Client: The target is a YCII-related domain-containing protein from Pseudomonadota, possibly just one domain of it: MRRTADMGLYLVRMDHPHGEGWAQFVVEHVQYLKTLIDQGTLLASGPLQGTPLRAGFLIIMADSQQQVEALVAADPFSREGLICQLRIEQWDPLFGEWANRSSQTLPPALASLLD

The starting nanobody, numbered sequentially along its chain, is: QVQLQESGGGLVQAGGSLRLSCAASGNTFSIRVMGWYRQAPGKERELVASIIPDGLTLYADSVKGRFTISRDNAKNTVYLQMNSLKPEDTAVYYCAAWGYERVNPRTGTYRNKKYWGQGTQVTVSS

The two are predicted to dock like this:
Amino acid sequence: MRRTADMGLYLVRMDHPHGEGWAQFVVEHVQYLKTLIDQGTLLASGPLQGTPLRAGFLIIMADSQQQVEALVAADPFSREGLICQLRIEQWDPLFGEWANRSSQTLPPALASLLD
Amino acid sequence: QVQLQESGGGLVQAGGSLRLSCAASGNTFSIRVMGWYRQAPGKERELVASIIPDGLTLYADSVKGRFTISRDNAKNTVYLQMNSLKPEDTAVYYCAAWGYERVNPRTGTYRNKKYWGQGTQVTVSS
Repeated sequence: MRRTADMGLYLVRMDHPHGEGWAQFVVEHVQYLKTLIDQGTLLASGPLQGTPLRAGFLIIMADSQQQVEALVAADPFSREGLICQLRIEQWDPLFGEWANRSSQTLPPALASLLD
Repeated sequence: QVQLQESGGGLVQAGGSLRLSCAASGNTFSIRVMGWYRQAPGKERELVASIIPDGLTLYADSVKGRFTISRDNAKNTVYLQMNSLKPEDTAVYYCAAWGYERVNPRTGTYRNKKYWGQGTQVTVSS
């Protein structure tokens, strides 16, 4: 059983090259994402708007950076060479609608805001 | 550089079984996915199965329930157990391994790396 307290949140941005490849594999990509949603691993996914290349943005809950790398690598888009730029960043949503998923570990300068 | 060495192909009667193995060697630290593709005469190469270190698997619809992929992470080896083989499974089977290597530790940007084996023939007689 996976516990949210033992996991981190990761922001993933994937850019897709121009051409026919995105359309050819997007259905299989979405089917893969749905399996991750069913497992509780993928918390949010959607297209970025107004970017120079078509791009997707994902919020993934995982045990490690390496697990996120493996999940992205297993994506049909990765399999087919359709992710030409990839960024993965760990994220701690200290404030806002997602704060219930935060570690609540504040930088010392901000520690008084919780008192 | 990563080298992939396949074994286990051959001739088998319909309904029979084969087990393919693929060992990865060399600089394997960025490898995240291992899997099998196949290419039948006159057809495009297609994914058969893939697996990540944590055990998440993907299968082509045509092999679900008959083929099982597994992985020994300590040996960087992937296996494909092929049961209930059909003449339609006749193909050259290729091991593949891929992942993302972080290009800049400060920015979180990555580069894709993918490697292929030389292939092993599987022939299923009717």

Consultant: All structures and effects here come from prediction rather than measurement, and real binding may differ.

Client: Binder V33, in CDR1, rests against the target's A73 and A74. Is binding gained or reduced with V33→T?

Consultant: Reduced, by prediction, and the mutant has no reliable placement on the target. Threonine swaps a methyl for a hydroxyl, which may be poorly accommodated beside two alanines in this design.

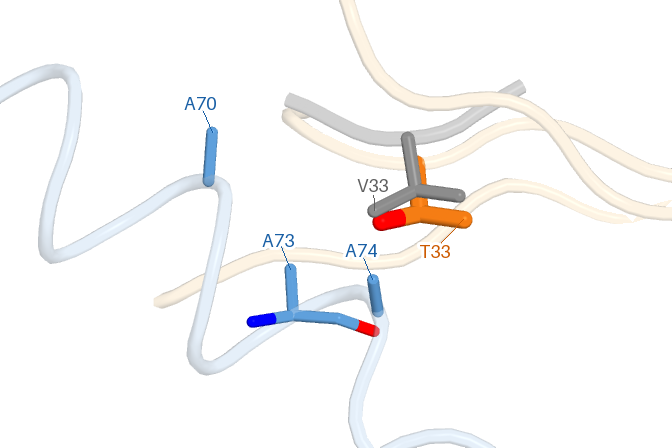
V33→T near target A70, A73 and A74, with the old side chain gray, the new one orange and target residues blue. Throughout, dashed lines are the polar contacts of just the one model drawn; only those that persist from model to model count as bonds in the text.

Client: Binder L56 in CDR2 touches target Y32, while N112 in CDR3 grazes target S78. Do L56→V and N112→L together tend to improve or spoil binding?

Consultant: They are predicted to spoil it, leaving the binding geometry uncertain. Valine may fall short of Y32, but either substitution could be responsible.

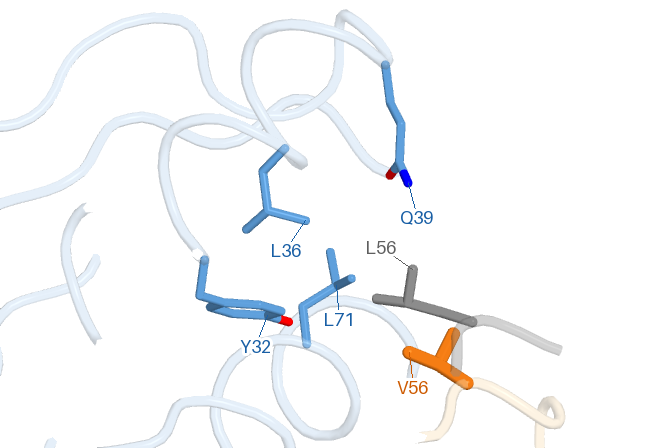
L56→V near target Y32, L36, Q39 and L71.

Client: Binder R32 in CDR1 contacts target Q66, E69 and A70, with a salt bridge to E69. P53 in CDR2 just brushes A70. If we introduce R32→S and P53→W, should we expect improvement?

Consultant: No, expect no meaningful change. Serine keeps only the A70 contact, while tryptophan lies against target Q66, Q67 and A70. The ring may compensate for the lost salt bridge, or the bridge may matter little. The starting sequence remains the working design.

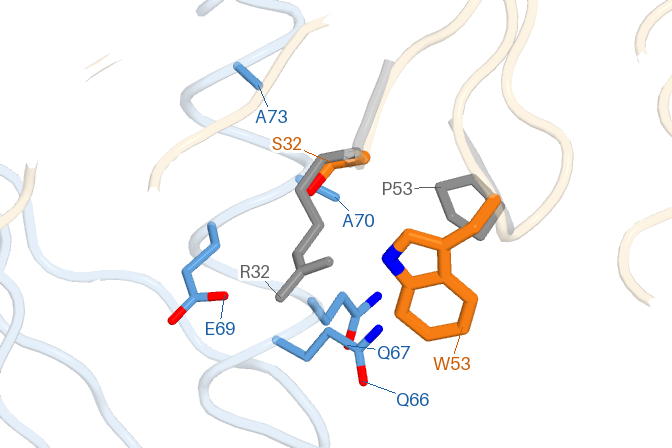
R32→S and P53→W with target Q66, Q67, E69, A70 and A73.

Client: Binder G108 in CDR3 forms a backbone hydrogen bond with I88 on a target strand. Tell me whether G108→R leaves binding better or worse than the working design.

Consultant: Worse, in the model, with no dependable arrangement of the complex. A long, charged side chain may be hard to fit where the backbones meet.

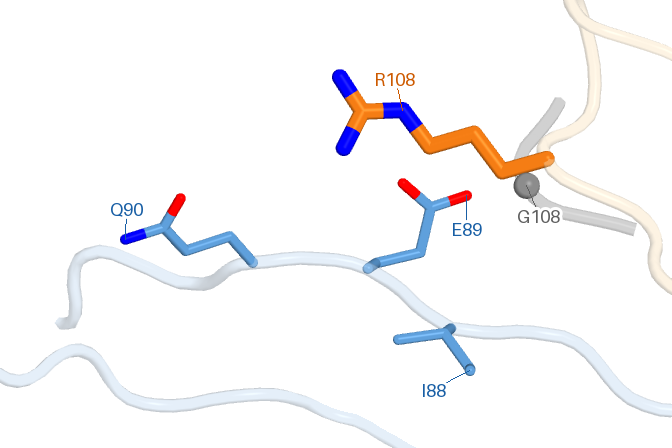
G108→R beside target I88, E89 and Q90.

Client: Back to binder V33, against target A73 and A74. Is binding gained or reduced with V33→K?

Consultant: Predicted binding is reduced, and the docking is unresolved. Those helical alanines probably leave little room for lysine and offer nothing to balance its charge.

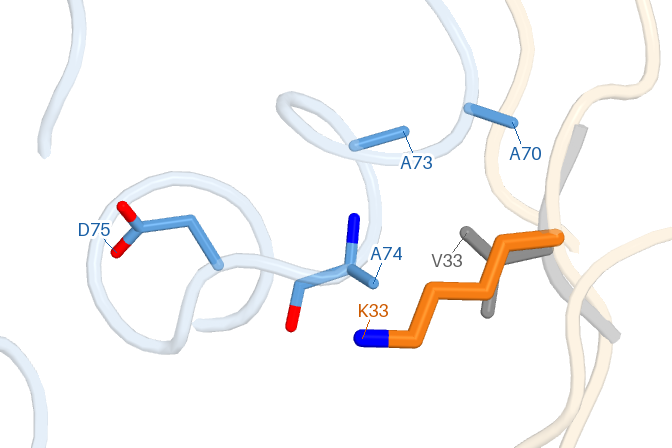
V33→K laid onto the earlier design's pose, near target A70, A73, A74 and D75.

Client: At the same alanine patch, would V33→F tend to improve or spoil binding?

Consultant: It is expected to spoil it, again without a trustworthy binding mode. Phenylalanine is hydrophobic like valine, so bulk is the likely problem.

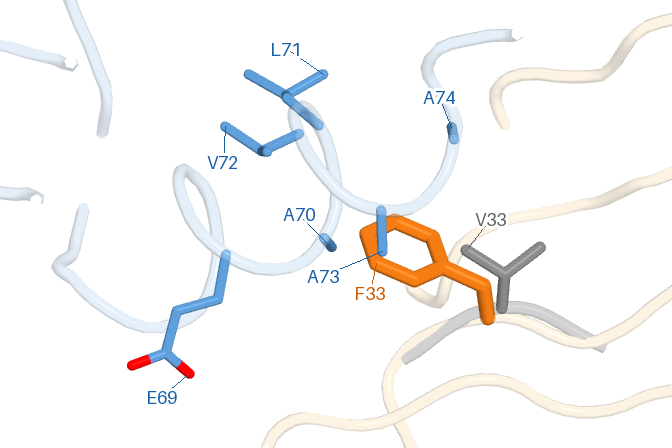
V33→F laid onto the earlier design's pose, along target E69 to A74.

Client: Binder R32 pairs with target E69, L56 touches target Y32, and G99 in CDR3 skims target A73. With R32→H, L56→I and G99→V, should we expect improvement?

Consultant: No, expect a decline. The model cannot settle how this mutant sits. Valine might crowd the helix or restrict a loop that needs glycine's flexibility, but the three effects cannot be separated.

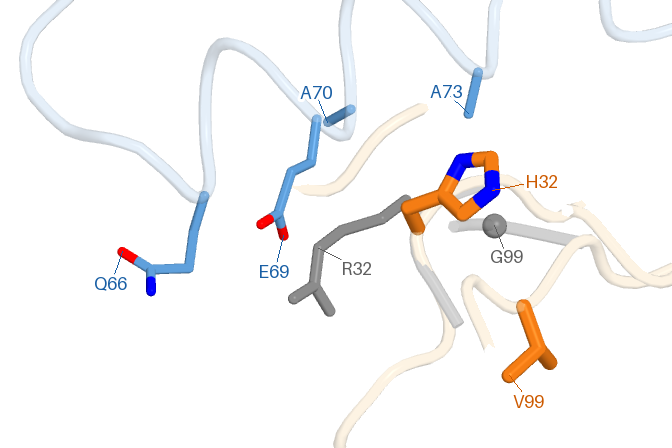
R32→H and G99→V laid onto the earlier design's pose, near target Q66, E69, A70 and A73.

Client: Binder Y100 in CDR3 covers target V72, A73, S78 and L86 and hydrogen-bonds to S78. Does Y100→A leave binding better or worse?

Consultant: Worse, as predicted, with no convincing fit to the target. A lone methyl probably covers too little of this largely hydrophobic patch between helix and strand.

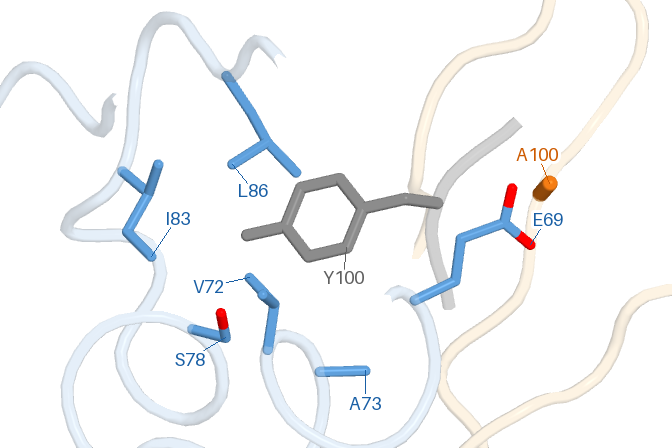
Y100→A laid onto the earlier design's pose, facing target E69, V72, A73, S78, I83 and L86.

Client: Binder R32 still has its salt bridge, Y100 its hydrophobic patch, and G108 its backbone bond to target I88. Is binding gained or reduced with R32→N, Y100→V and G108→N?

Consultant: Gained, according to the prediction, so this becomes the working design. N32 meets target A70 and A73, V100 sits against E69, A73 and L86, and N108 touches and hydrogen-bonds to E89. Binder N112 also gains a bond to the backbone of target S78.

Valine may cover enough of the patch while letting the loop settle, and asparagine supplies a short polar partner for E89. No substitution can take the credit alone, though the salt bridge appears dispensable here.

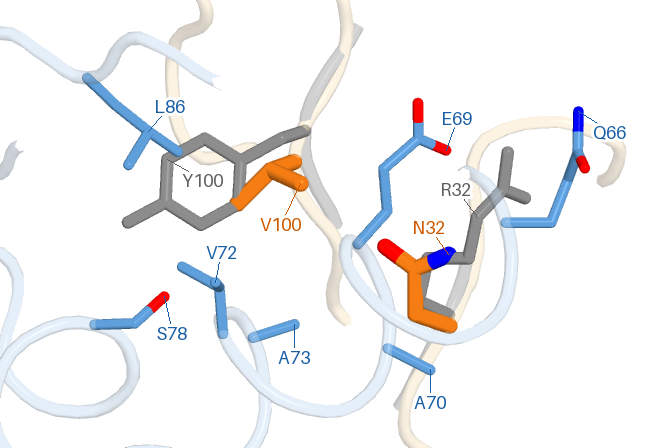
Y100→V and R32→N with target Q66, E69, A70, V72, A73, S78 and L86.

Client: Binder N32 now lies against target A70 and A73. Would N32→M tend to improve or spoil binding?

Consultant: It is predicted to improve it, and we keep it. Methionine itself makes no lasting target contact. Elsewhere, binder I31 gains target Q66, I52 moves from A70 to A74, and W98 gains S78. Binder D54 loses its hydrogen bond to target Q67, and L56 leaves target Y32. The nanobody may be reseating itself, but these contacts do not clearly explain the gain.

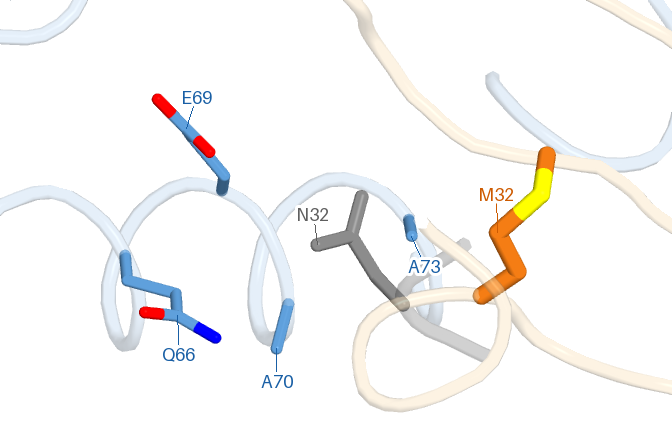
N32→M near target Q66, E69, A70 and A73.

Client: Binder N112 hydrogen-bonds to target S78, including its backbone, and touches S78 and I83. If we introduce N112→I, should we expect improvement?

Consultant: Yes, improvement is expected, and the substitution joins the working design. Isoleucine keeps both contacts without the hydrogen bonds. Binder V100 gains target V72 and Y110 gains R87, although hydrogen bonds from binder T107, N108 and Y110 to target R87, I88 and E69, respectively, disappear.

Nonpolar contact beside I83 may outweigh those losses. Leucine here was part of a poorer mutant, but with another substitution and in a different background.

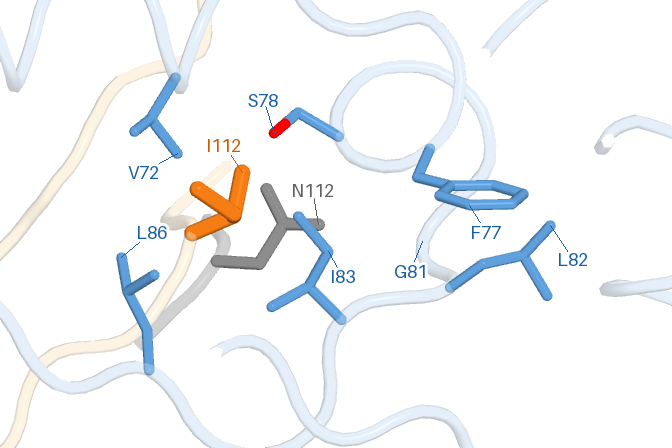
N112→I among target V72, F77, S78, G81, L82, I83 and L86.

Client: Binder I52 in CDR2 touches target A74. W98 in CDR3 hydrogen-bonds to the A73 backbone and leans on S78 and R79, while I112 meets S78 and I83. Do I52→T, W98→S and I112→P leave binding better or worse?

Consultant: Worse, the model suggests. Proline retains the S78 and I83 contacts, but T52 hardly reaches A74 and S98 only grazes A73. Binder V33, Y37 and L58 pick up target A70, R79 and Y32, respectively, apparently without compensating. Losing the tryptophan's broad surface and hydrogen bond is one plausible cause.

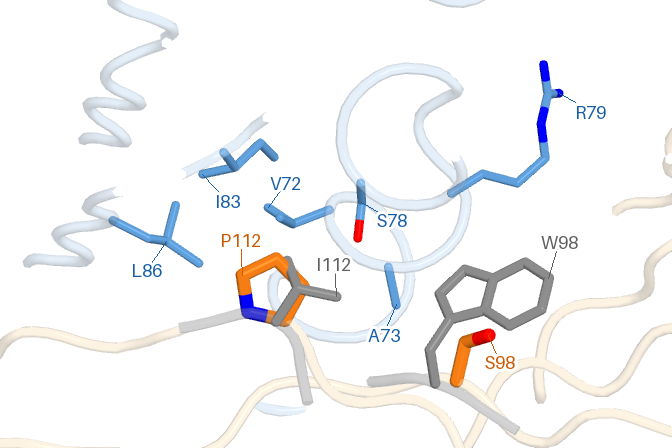
I112→P and W98→S with target V72, A73, S78, R79, I83 and L86.

Client: Binder V33 now touches only target A73, and R102 in CDR3 has a marginal contact with target Q65. Is binding gained or reduced with V33→T and R102→L?

Consultant: Gained, by prediction, and both are carried forward. T33 hydrogen-bonds to the A73 backbone, L102 has no persistent target contact, and binder Y110 loses its contact with target R87.

Threonine alone was unfavorable in the starting design, so the intervening changes may have positioned its hydroxyl to find a partner. R102→L could also account for the gain.

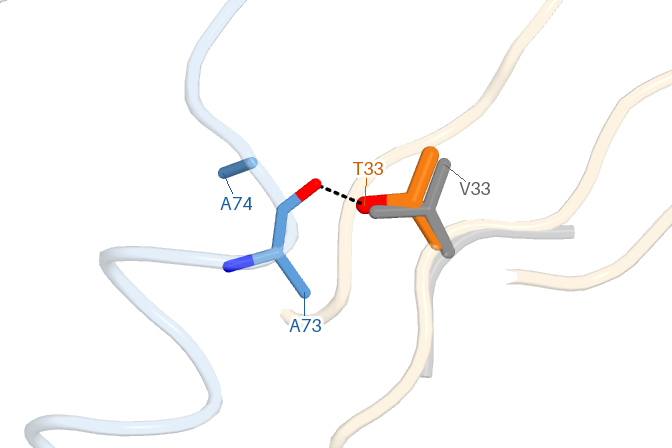
V33→T beside target A73 and A74.

Client: Binder W98 still bonds to the target's A73 backbone and covers S78 and R79. K114 in CDR3 hydrogen-bonds to the R79 backbone. Would W98→D and K114→Q tend to improve or spoil binding?

Consultant: They are predicted to spoil it badly. D98 scarcely meets A73, and Q114 scarcely meets R79. Binder T33 shifts its bond from the backbone of A73 to that of A70 and touches A74, while Y37 gains R79. Binder I31 and I52 lose A70 and A74, respectively.

Both new side chains are probably too short to maintain the backbone bonds, and aspartate makes no salt bridge with target R79 in return.

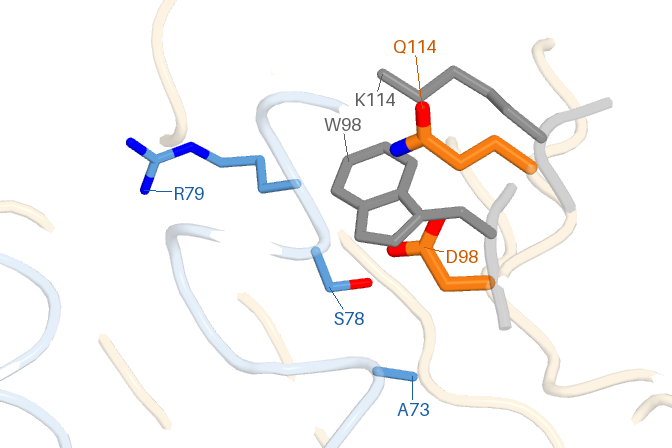
W98→D and K114→Q near target A73, S78 and R79.

Client: Binder M32 only brushes target A73, while V100 nestles against E69, V72 and L86. With M32→N and V100→P, should we expect improvement?

Consultant: No, expect a steep decline. N32 contacts target E69, A70 and A73, and P100 keeps valine's partners and adds A73. However, binder I31 loses A70 and N108 loses its bond to E89. Proline may distort CDR3, and asparagine undoes an earlier favorable substitution. Touching more of the target evidently need not improve predicted binding.

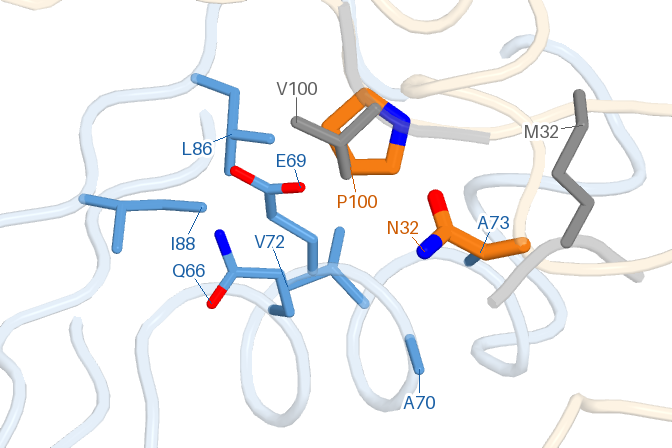
V100→P and M32→N with target Q66, E69, A70, V72, A73, L86 and I88.

Client: Binder I31 in CDR1 rests on target A70, and V100 on E69, V72 and L86. Do I31→R and V100→L leave binding better or worse?

Consultant: Far worse in the prediction, with no credible placement. Arginine brings charge to a small nonpolar contact, and leucine's different branching may not suit the space valine occupies. Either could be responsible.

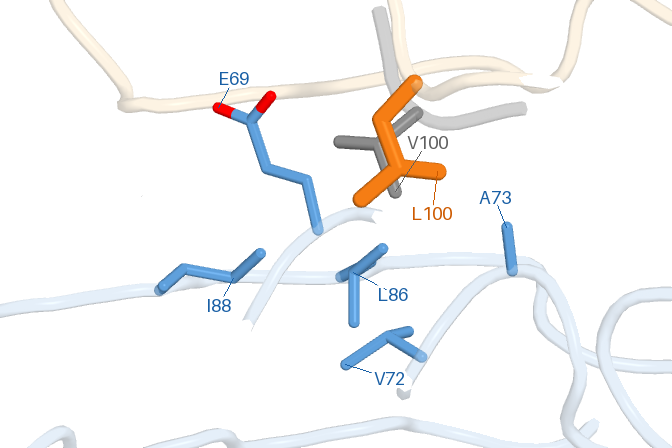
V100→L facing target E69, V72, A73, L86 and I88.

Client: Which design is best overall?

Consultant: The working design carrying R32→M, V33→T, Y100→V, R102→L, G108→N and N112→I. Its predicted binding is far better than the start's, and its interface is modelled with confidence.

Its sequence is: QVQLQESGGGLVQAGGSLRLSCAASGNTFSIMTMGWYRQAPGKERELVASIIPDGLTLYADSVKGRFTISRDNAKNTVYLQMNSLKPEDTAVYYCAAWGVELVNPRTNTYRIKKYWGQGTQVTVSS

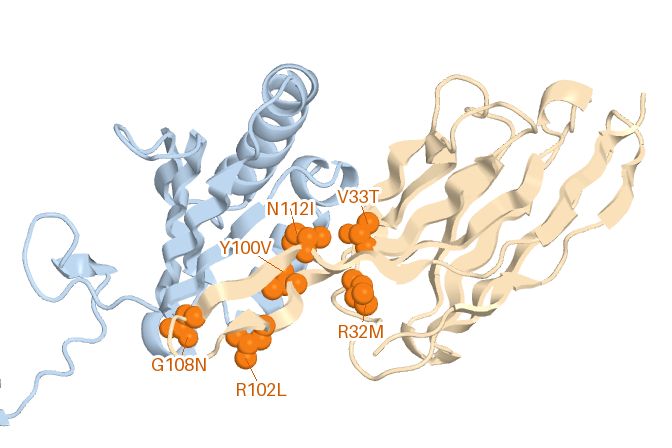
The whole final complex, with the target pale blue, the binder pale orange and side chains that differ from the start as orange spheres.

Client: What does this target want from a binder?

Consultant: The predictions favor compact nonpolar side chains against its helix and the neighboring patch. Binder I31 and P53 meet target A70, I52 meets A74, V100 meets E69, V72 and L86, and I112 meets S78 and I83. Position 33 suits a small branched residue, with threonine bonding to the A73 backbone in the final context. Position 32 does well with methionine and needs no salt bridge.

They also favor keeping binder W98 and K114, which reach the target backbone at A73 and R79. Along the target's strand, binder T107 bonds to R87, N108 bonds to E89, and T109 touches Q85. Binder Y110 pairs backbones with L86, covers L86 and I88, and bonds to Q65.

The predictions argue against lysine or phenylalanine at binder position 33, alanine at 100 and arginine at 108. Small replacements for W98, glutamine at 114, arginine at 31, and proline or leucine at 100 also look risky, though those appear only in combined mutants.